# Nanobody design review: a PilZ domain-containing protein

The target was a PilZ domain-containing protein from Paremcibacter congregatus.

Target sequence: MEAMSKKSITTLDRNARKSIRQSVLLGAVIEAGDYEFNCKAYNLSLGGVRLKLNLPLALNSMVKTSVKGSDFLQAQVVWVDKGFIGLSFAHSPEEVAKCLGELGARLPKS

Starting nanobody, numbered sequentially along the chain: EVQLVESGGGVVQPGGSLRLSCVASRILTDIDKMAWYRQTPGNQRDWLATIMAGGATAYADSVKGRFTVSRDNAKNTVYLQMNSLRPEDTALYYCRDLNYDYWGQGTLVTVSS

The two are predicted to dock like this:
């Protein structure tokens, strides 16, 4: 996995307590039935993804999702909690990595 | 160390049906998400279907409506019911544990008149 290079020398760090905070990482689309919804993806791995989405999706149902403009991946809704949805991909890590392209090459396997 | 063994392959006429089985042995936990693939000579293995631990399923477009994947967790077994078989379904069929990347040895299906 190739690490991204950043300009580390010029970083100003005024908040010493820069606590971990969820960044808005990636745009995503979920396809549920005949409908598509735009949302944001968090905690993406080759095994699954967390979406910020307040939809009445049934636990254990199958959906399709695209992250950062990828082709759609089939996935199961494995949990729903307070405006977040957890998905588990129905494909191997290699298949997910290929689908996600350059992004997939940098993701943990699960 | 998990071992996967496919069975149920054979020779069948076009339009016929077969049911494949995949038995997991030497497993300390229940099987998780499991998938079926097939391979023709000179080609990569093609994904066909996945069954998730809770029973939800996903299918490749080429087999949707004709193939059904199912599981019997008490027997650590996954099945592939193949209906309306066509000559292009002739292949070596494999099961795979998607979490731990284990493969079975394959079972041959031949669809010919």
């Amino acid at each position: 996995m190739e690490a991204m290079s950043k300009k580390s020398i010029t970083t100003l760090d005024r908040n010493a307590r820069k606590s971990i905070r969820q960044s808005v990482l990636l745009g995503a689309v979920i396809e549920a039935g005949d409908y598509e919804f735009n949302c944001k993806a968090y905690n993406l791995s080759l095994g699954g993804v967390r979406l910020k989405l307040n939809l009445p999706l049934a636990l254990n149902s199958m959906v399709k999702t695209s992250v950062k403009g990828s082709d759609f991946l089939q996935a199961q809704v494995v949990w729903v909690d307070k405006g977040f949805i957890g998905l588990s991909f129905a494909h191997s890590p290699e298949e997910v990595a290929k689908c996600l392209g350059e992004l997939g090459a940098r993701l943990p396997k699960s | 160390e998990v071992q996967l063994v496919e069975s149920g392959g054979g020779v069948v006429q076009p339009g016929g049906s077969l049911r494949l089985s995949c038995v997991a042995s030497r497993i300390l936990t229940d099987i998780d998400k499991m998938a079926w693939y097939r391979q023709t000579p000179g080609n990569q293995r093609d994904w066909l279907a996945t069954i998730m631990a809770g029973g939800a399923t996903a299918y490749a477009d080429s087999v949707k409506g004709r193939f059904t994947v199912s599981r019997d967790n008490a027997k650590n077994t996954v099945y592939l019911q193949m209906n309306s078989l066509r000559p292009e379904d002739t292949a070596l069929y494999y099961c795979r544990d998607l979490n731990y990347d284990y493969w079975g040895q394959g079972t041959l299906v031949t669809v010919s008149s």

All structures and binding outcomes here were predicted computationally rather than measured.

## 1. M52A+R96L+D101Y

Binder M52, in CDR2, rested against target Q76, S88 and A90. In CDR3, R96 formed a salt bridge with target E94, while D101 sat near that same negative charge.

For this variant, predicted affinity declined sharply, and no reliable binding orientation emerged. Losing the methionine's packing or the salt bridge may have outweighed any relief of charge repulsion. The starting design remained the baseline.

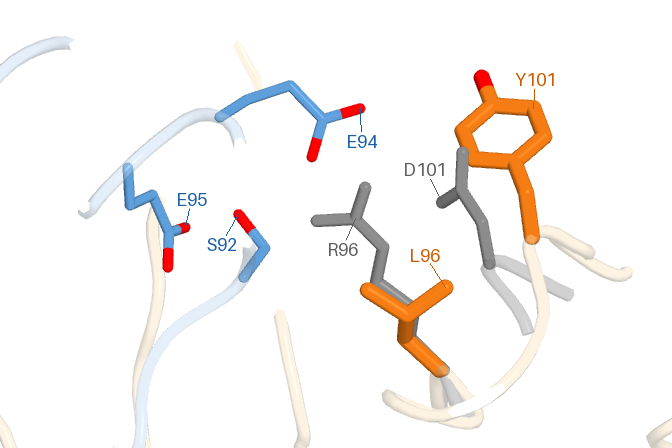
D101Y and R96L on the earlier pose near target S92, E94 and E95, with old side chains gray, new ones orange and target residues blue. Here and below, any dashes link polar atoms that lie close in one sampled model; the text follows the consensus of the predictions, so the two can differ.

## 2. K33L

Binder K33, in CDR1, hydrogen-bonded to target S88 and the backbone of F89.

Modelled engagement of the target waned drastically, leaving the variant without a dependable placement, and K33 was kept. Leucine's side chain cannot donate hydrogen bonds, so the lysine's amine was probably an anchor on this target strand.

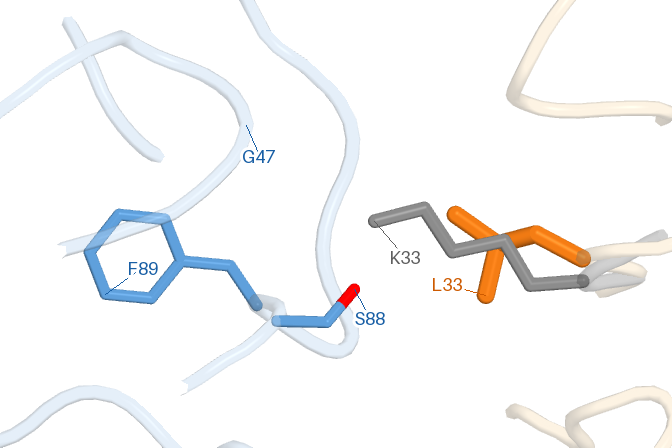
K33L on the earlier pose, with target G47, S88 and F89.

## 3. T50L

Binder T50, in CDR2, lay against target A90 and hydrogen-bonded to its backbone.

It seemed that T50L left predicted affinity higher, and it became the baseline. L50 gave up the hydrogen bond but contacted both A90 and H91, and the pose shifted. Binder K33 gained a bond to the target's G47 backbone, Y37 moved from target E95 to E94, and W47 lost target H91. Either the added nonpolar contact or the reseating could have explained the gain.

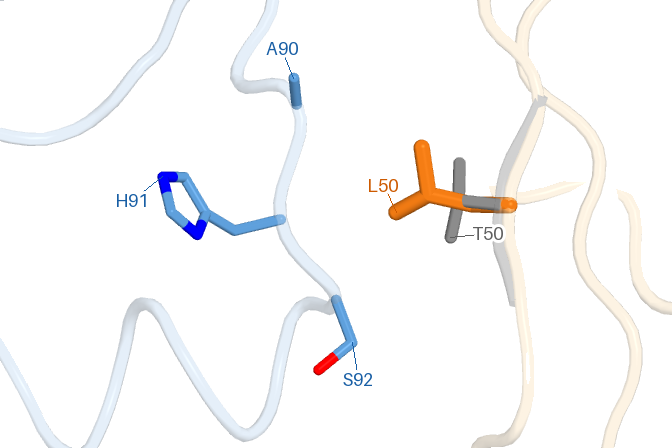
T50L with target A90, H91 and S92, the old binder overlaid on the new pose.

## 4. A53I

Binder A53, in CDR2, only grazed target Q76.

Compared with the baseline, A53I produced roughly equivalent predicted binding and was not adopted. Isoleucine merely brushed target N60 and Q76, suggesting that there was room here but little surface to bury.

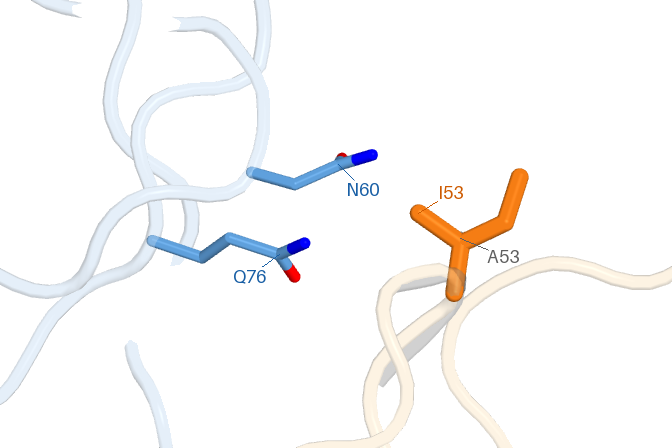
A53I beside target N60 and Q76.

## 5. M52H+G54Q+N99Y

Binder M52 contacted target Q76, S88, F89 and A90. The backbones of G54 in CDR2 and N99 in CDR3 hydrogen-bonded to target Q76 and S110, respectively.

Against the baseline, this variant lost heavily on predicted affinity, could not be placed reliably and was dropped. A rigid, polar histidine may have fitted poorly where methionine had lain, though either accompanying replacement could have disturbed its loop.

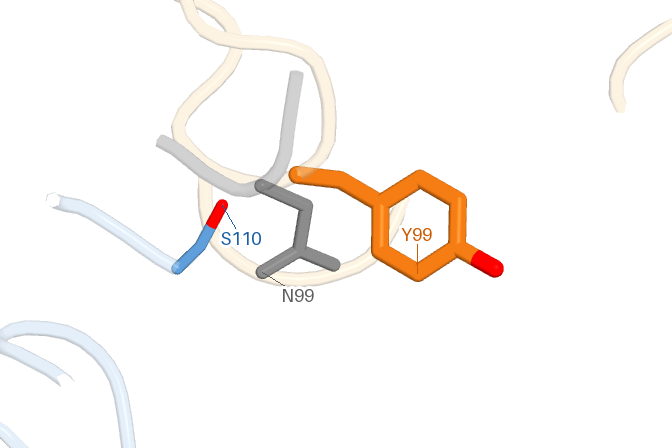
N99Y on the earlier pose, near target S110.

## 6. I31N+L50T+A56G

Binder I31, in CDR1, had no lasting target contact. In CDR2, L50 lay against target A90 and H91, and A56 against M62.

Binding-wise, the variant was predicted to be improved, and it became the baseline. T50 recovered its bond to the A90 backbone, G56 skimmed target N60, M62 and Q76, and N31 made no steady contact. The pose shifted, reversing the contact changes that T50L had brought to binder K33, Y37 and W47.

Only I31N and A56G now differed from the start, so one or both presumably helped. Asparagine may have suited an exposed position, or glycine may have let CDR2 settle more comfortably.

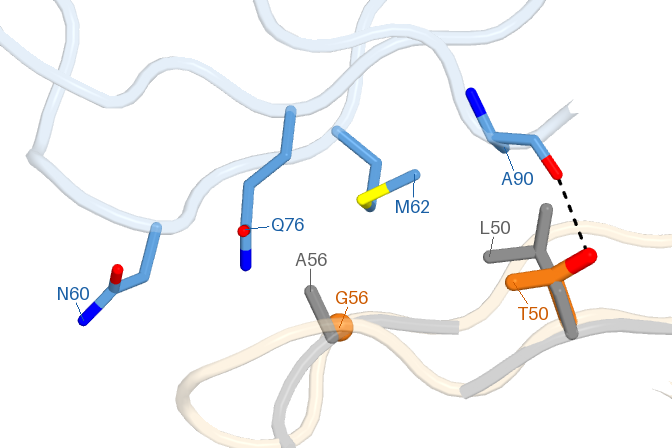
L50T and A56G with target N60, M62, Q76 and A90, the old binder overlaid on the new pose.

## 7. D30S+G55N+N99D

Binder D30, G55 and N99, in CDR1, CDR2 and CDR3 respectively, had no persistent target contacts.

For this variant, computed affinity held about steady, and the baseline stood. The new residues also stayed clear of the target, which probably explained the tolerance.

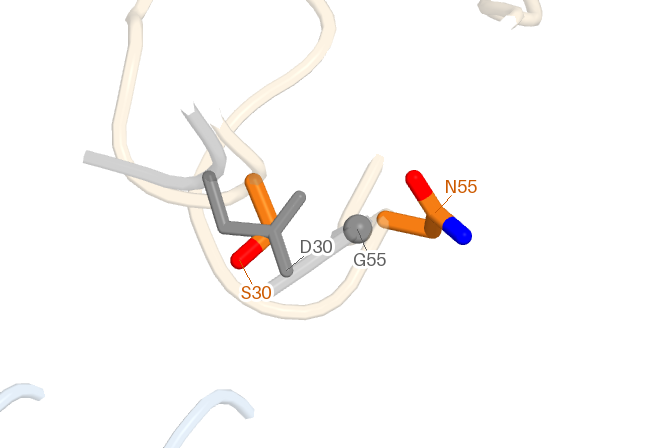
G55N and D30S, with no target residue close enough to draw.

## 8. T50S+A53G+G56A

Binder T50 contacted target A90 and bonded to its backbone. The A53 backbone hydrogen-bonded to target Q76, and G56 lightly touched N60, M62 and Q76.

Predicted engagement of the target waned steeply, and the variant was discarded. The contacts did not explain this: S50 and G53 preserved their predecessors' interactions, and A56 rested against M62 and Q76. Altered CDR2 flexibility was one possible cause.

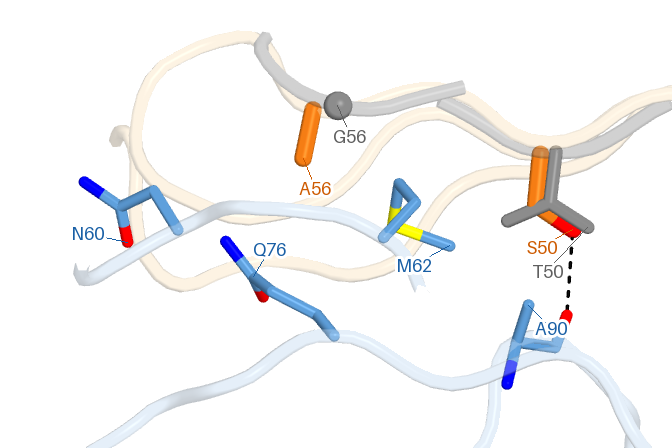
G56A and T50S with target N60, M62, Q76 and A90.

## 9. A53S+L98D+N99D

Binder A53 bonded through its backbone to target Q76. In CDR3, L98 leaned on target S92, while N99 had no steady partner.

These replacements appeared to leave predicted affinity far lower, with no trustworthy pose, and were not kept. N99D had been tolerated in variant 7, and position 53 had earlier accepted isoleucine, so L98D was the likeliest suspect. It exchanged a nonpolar contact for a negative charge near the target's acidic E94 and E95, but was never tested alone.

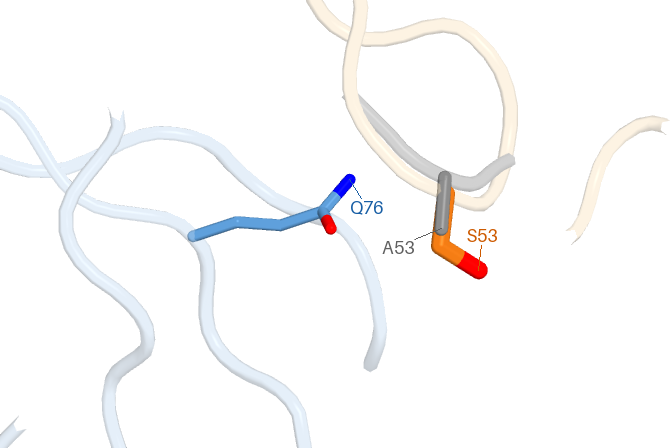
A53S beside target Q76.

## 10. M52F+A53T+G54L

Binder M52 spanned target M62, Q76, S88, F89 and A90. The A53 backbone bonded to target Q76, and G54 grazed N60.

Compared with the baseline, the variant produced looser predicted binding and was set aside. F52 kept the methionine's partners except F89, T53 lost the Q76 bond, and L54 pressed against N60. The combined bulk may have displaced CDR2 enough to cost more than the new contact supplied.

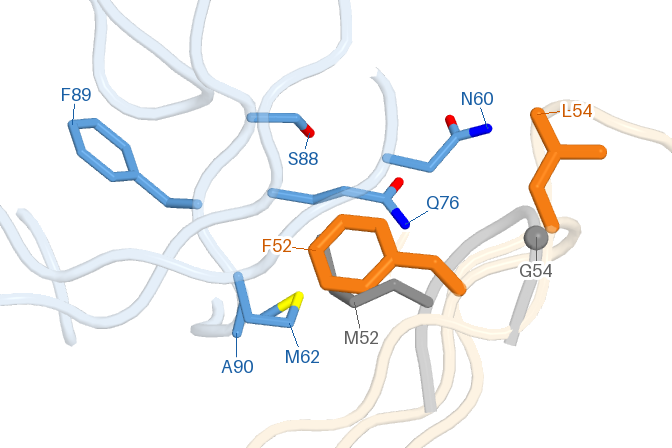
M52F and G54L with target N60, M62, Q76, S88, F89 and A90.

## 11. D32E+G55N

Neither binder D32 in CDR1 nor G55 in CDR2 touched the target consistently.

Against the baseline, this variant won on predicted affinity, and both replacements were carried forward. Neither new residue made a steady contact, but binder L98 gained packing against target H91, suggesting an indirect effect. G55N had appeared in the neutral variant 7, which hinted at a role for D32E without isolating it.

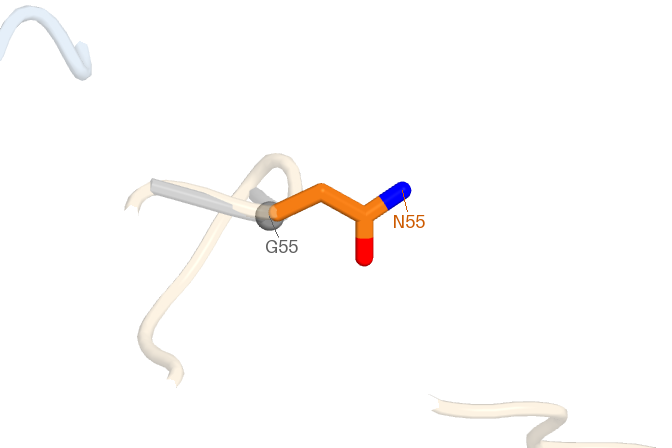
G55N, with no target residue near enough to show.

## 12. Y59R

Binder Y59, in CDR2, hydrogen-bonded to target Q74 through its backbone.

Binding-wise, Y59R was essentially unchanged in the prediction, and tyrosine stayed. Arginine made the same backbone bond, so the side chain apparently mattered little in this exchange.

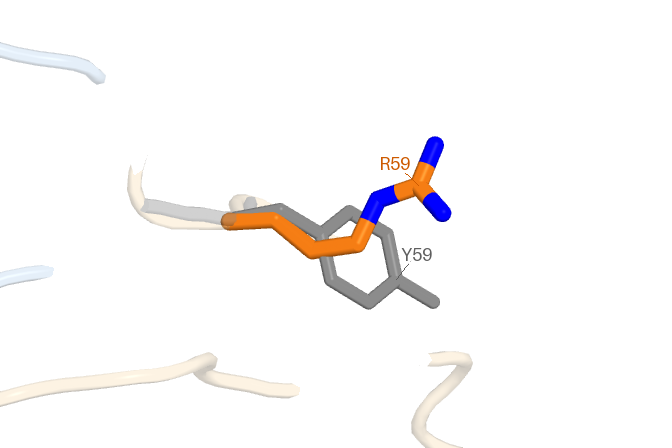
Y59R, with no target residue within drawing range.

## 13. K33T+T50F+M52Q

Binder K33 hydrogen-bonded to target S88 and the F89 backbone. T50 bonded to and lay against target A90, and M52 covered M62, Q76, S88 and A90.

For this variant, predicted affinity declined severely, no credible pose was found, and the baseline held. Losing the lysine could have sufficed, as in variant 2, though a bulky ring at 50 or a polar amide at 52 may have contributed.

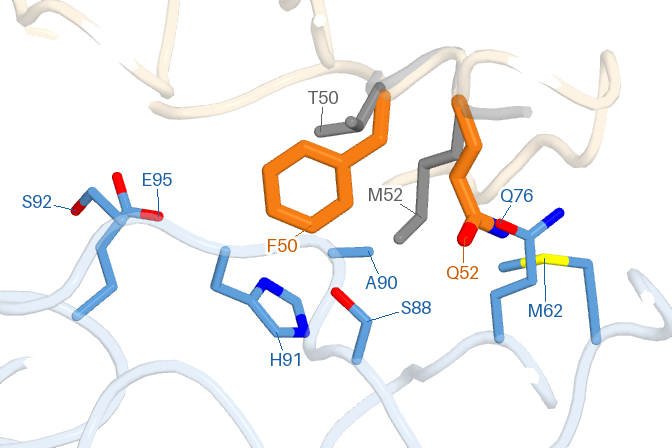
M52Q and T50F on the earlier pose, with target residues including M62, Q76, S88, A90 and H91.

## 14. G56L+T57L

In CDR2, binder G56 skimmed target N60, M62 and Q76, while T57 just reached M62.

Modelled engagement of the target waned greatly, and neither replacement was retained. L56 pressed against target N60, S61, M62 and Q76, L57 still only grazed M62, and binder L98 lost target H91. A side chain at 56 may have wedged the binder out of position, consistent with variants 6 and 8, although none isolated that site.

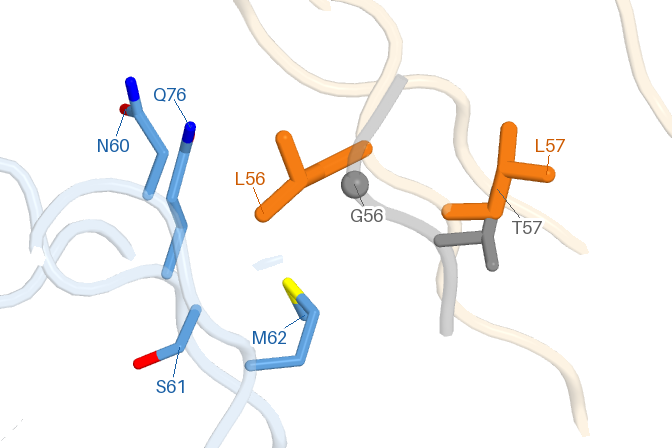
G56L and T57L with target N60, S61, M62 and Q76.

## 15. L98Y

Binder L98, in CDR3, sat against target H91 and S92.

It seemed that L98Y left predicted affinity lower, so leucine was kept. Tyrosine preserved both contacts and added a hydrogen bond to the S92 backbone, while binder W47 gained contact with target E95. However, binder K33 lost its bond to target S88, suggesting that the larger ring was accommodated at the expense of a more valuable interaction.

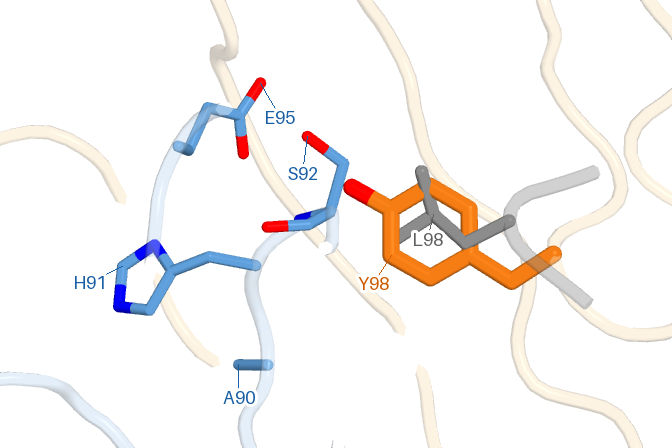
L98Y with target A90, H91, S92 and E95.

## 16. T57V

Binder T57, in CDR2, made only glancing contact with target M62.

Compared with the baseline, T57V produced about equivalent computed binding and was not taken forward. The similarly shaped valine touched M62 just as lightly, so the threonine hydroxyl was probably dispensable.

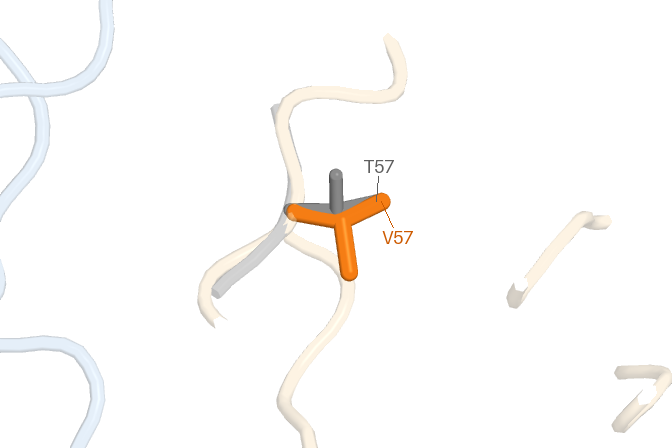
T57V, with no target residue close enough to appear.

## 17. T50I+M52L+Y59L

Binder T50 bonded to and contacted target A90, and M52 lay across M62, Q76, S88 and A90. The Y59 backbone bonded to target Q74.

Against the baseline, this variant lost by a wide margin on predicted affinity, had no reliable orientation and was dropped. Positions 50 and 59 had each accepted another residue, which cast suspicion on M52L: branched leucine may not have followed the surface as methionine did. Isoleucine at 50 or leucine at 59 could also have been responsible.

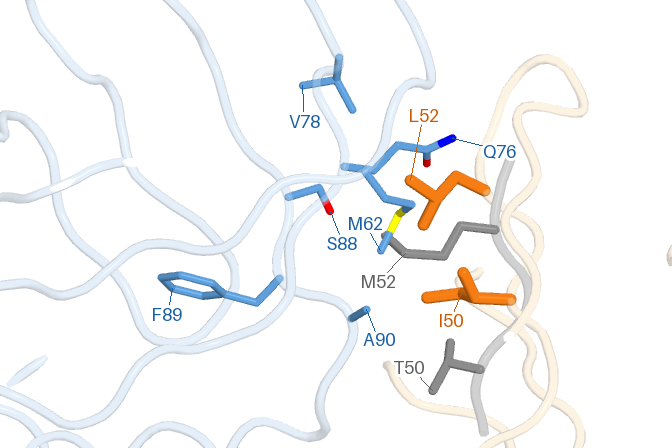
M52L and T50I with target M62, Q76, V78, S88, F89 and A90.

## The resulting design

The best design was variant 11, carrying I31N+D32E+G55N+A56G relative to the start. It was predicted to bind far better than the starting nanobody, with a confidently modelled interface.

Final sequence: EVQLVESGGGVVQPGGSLRLSCVASRILTDNEKMAWYRQTPGNQRDWLATIMAGNGTAYADSVKGRFTVSRDNAKNTVYLQMNSLRPEDTALYYCRDLNYDYWGQGTLVTVSS

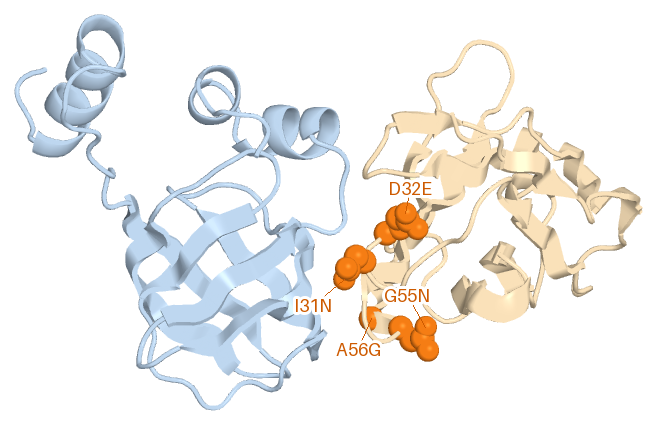
The whole final complex, with the target pale blue, the binder pale orange and side chains that differ from the start as orange spheres.

## What the predictions favored

The predictions favored keeping binder K33 as a long hydrogen-bond donor to target S88 and F89, and flexible, nonpolar M52 across target M62, Q76, S88 and A90. Every variant that replaced either fared worse, although M52 was never changed alone. Threonine at 50 supplied a bond to the target's A90 backbone, while leucine there worked in a shifted pose. Against target H91 and S92, leucine at 98 was preferred to tyrosine, and aspartate was suspect.

Binder R96 paired with target E94, framework Y37 and W47 met target E95 and H91, and A58 rested on target Q74. The backbones of binder A53 and Y59 bonded to target Q76 and Q74. Like charges remained between binder D101 and target E94, and between binder K64 and target K64, but neither pairing was tested on its own.

The models favored a compact CDR2, probably with glycine at 56, and tolerated some variation at 53, 57 and 59. They argued against replacing several core contacts at once, adding bulk against target N60 to M62, or accepting new contacts at the cost of K33's bonds. The retained gains came from replacements at or beyond the edge of the interface, with its core residues left as they began.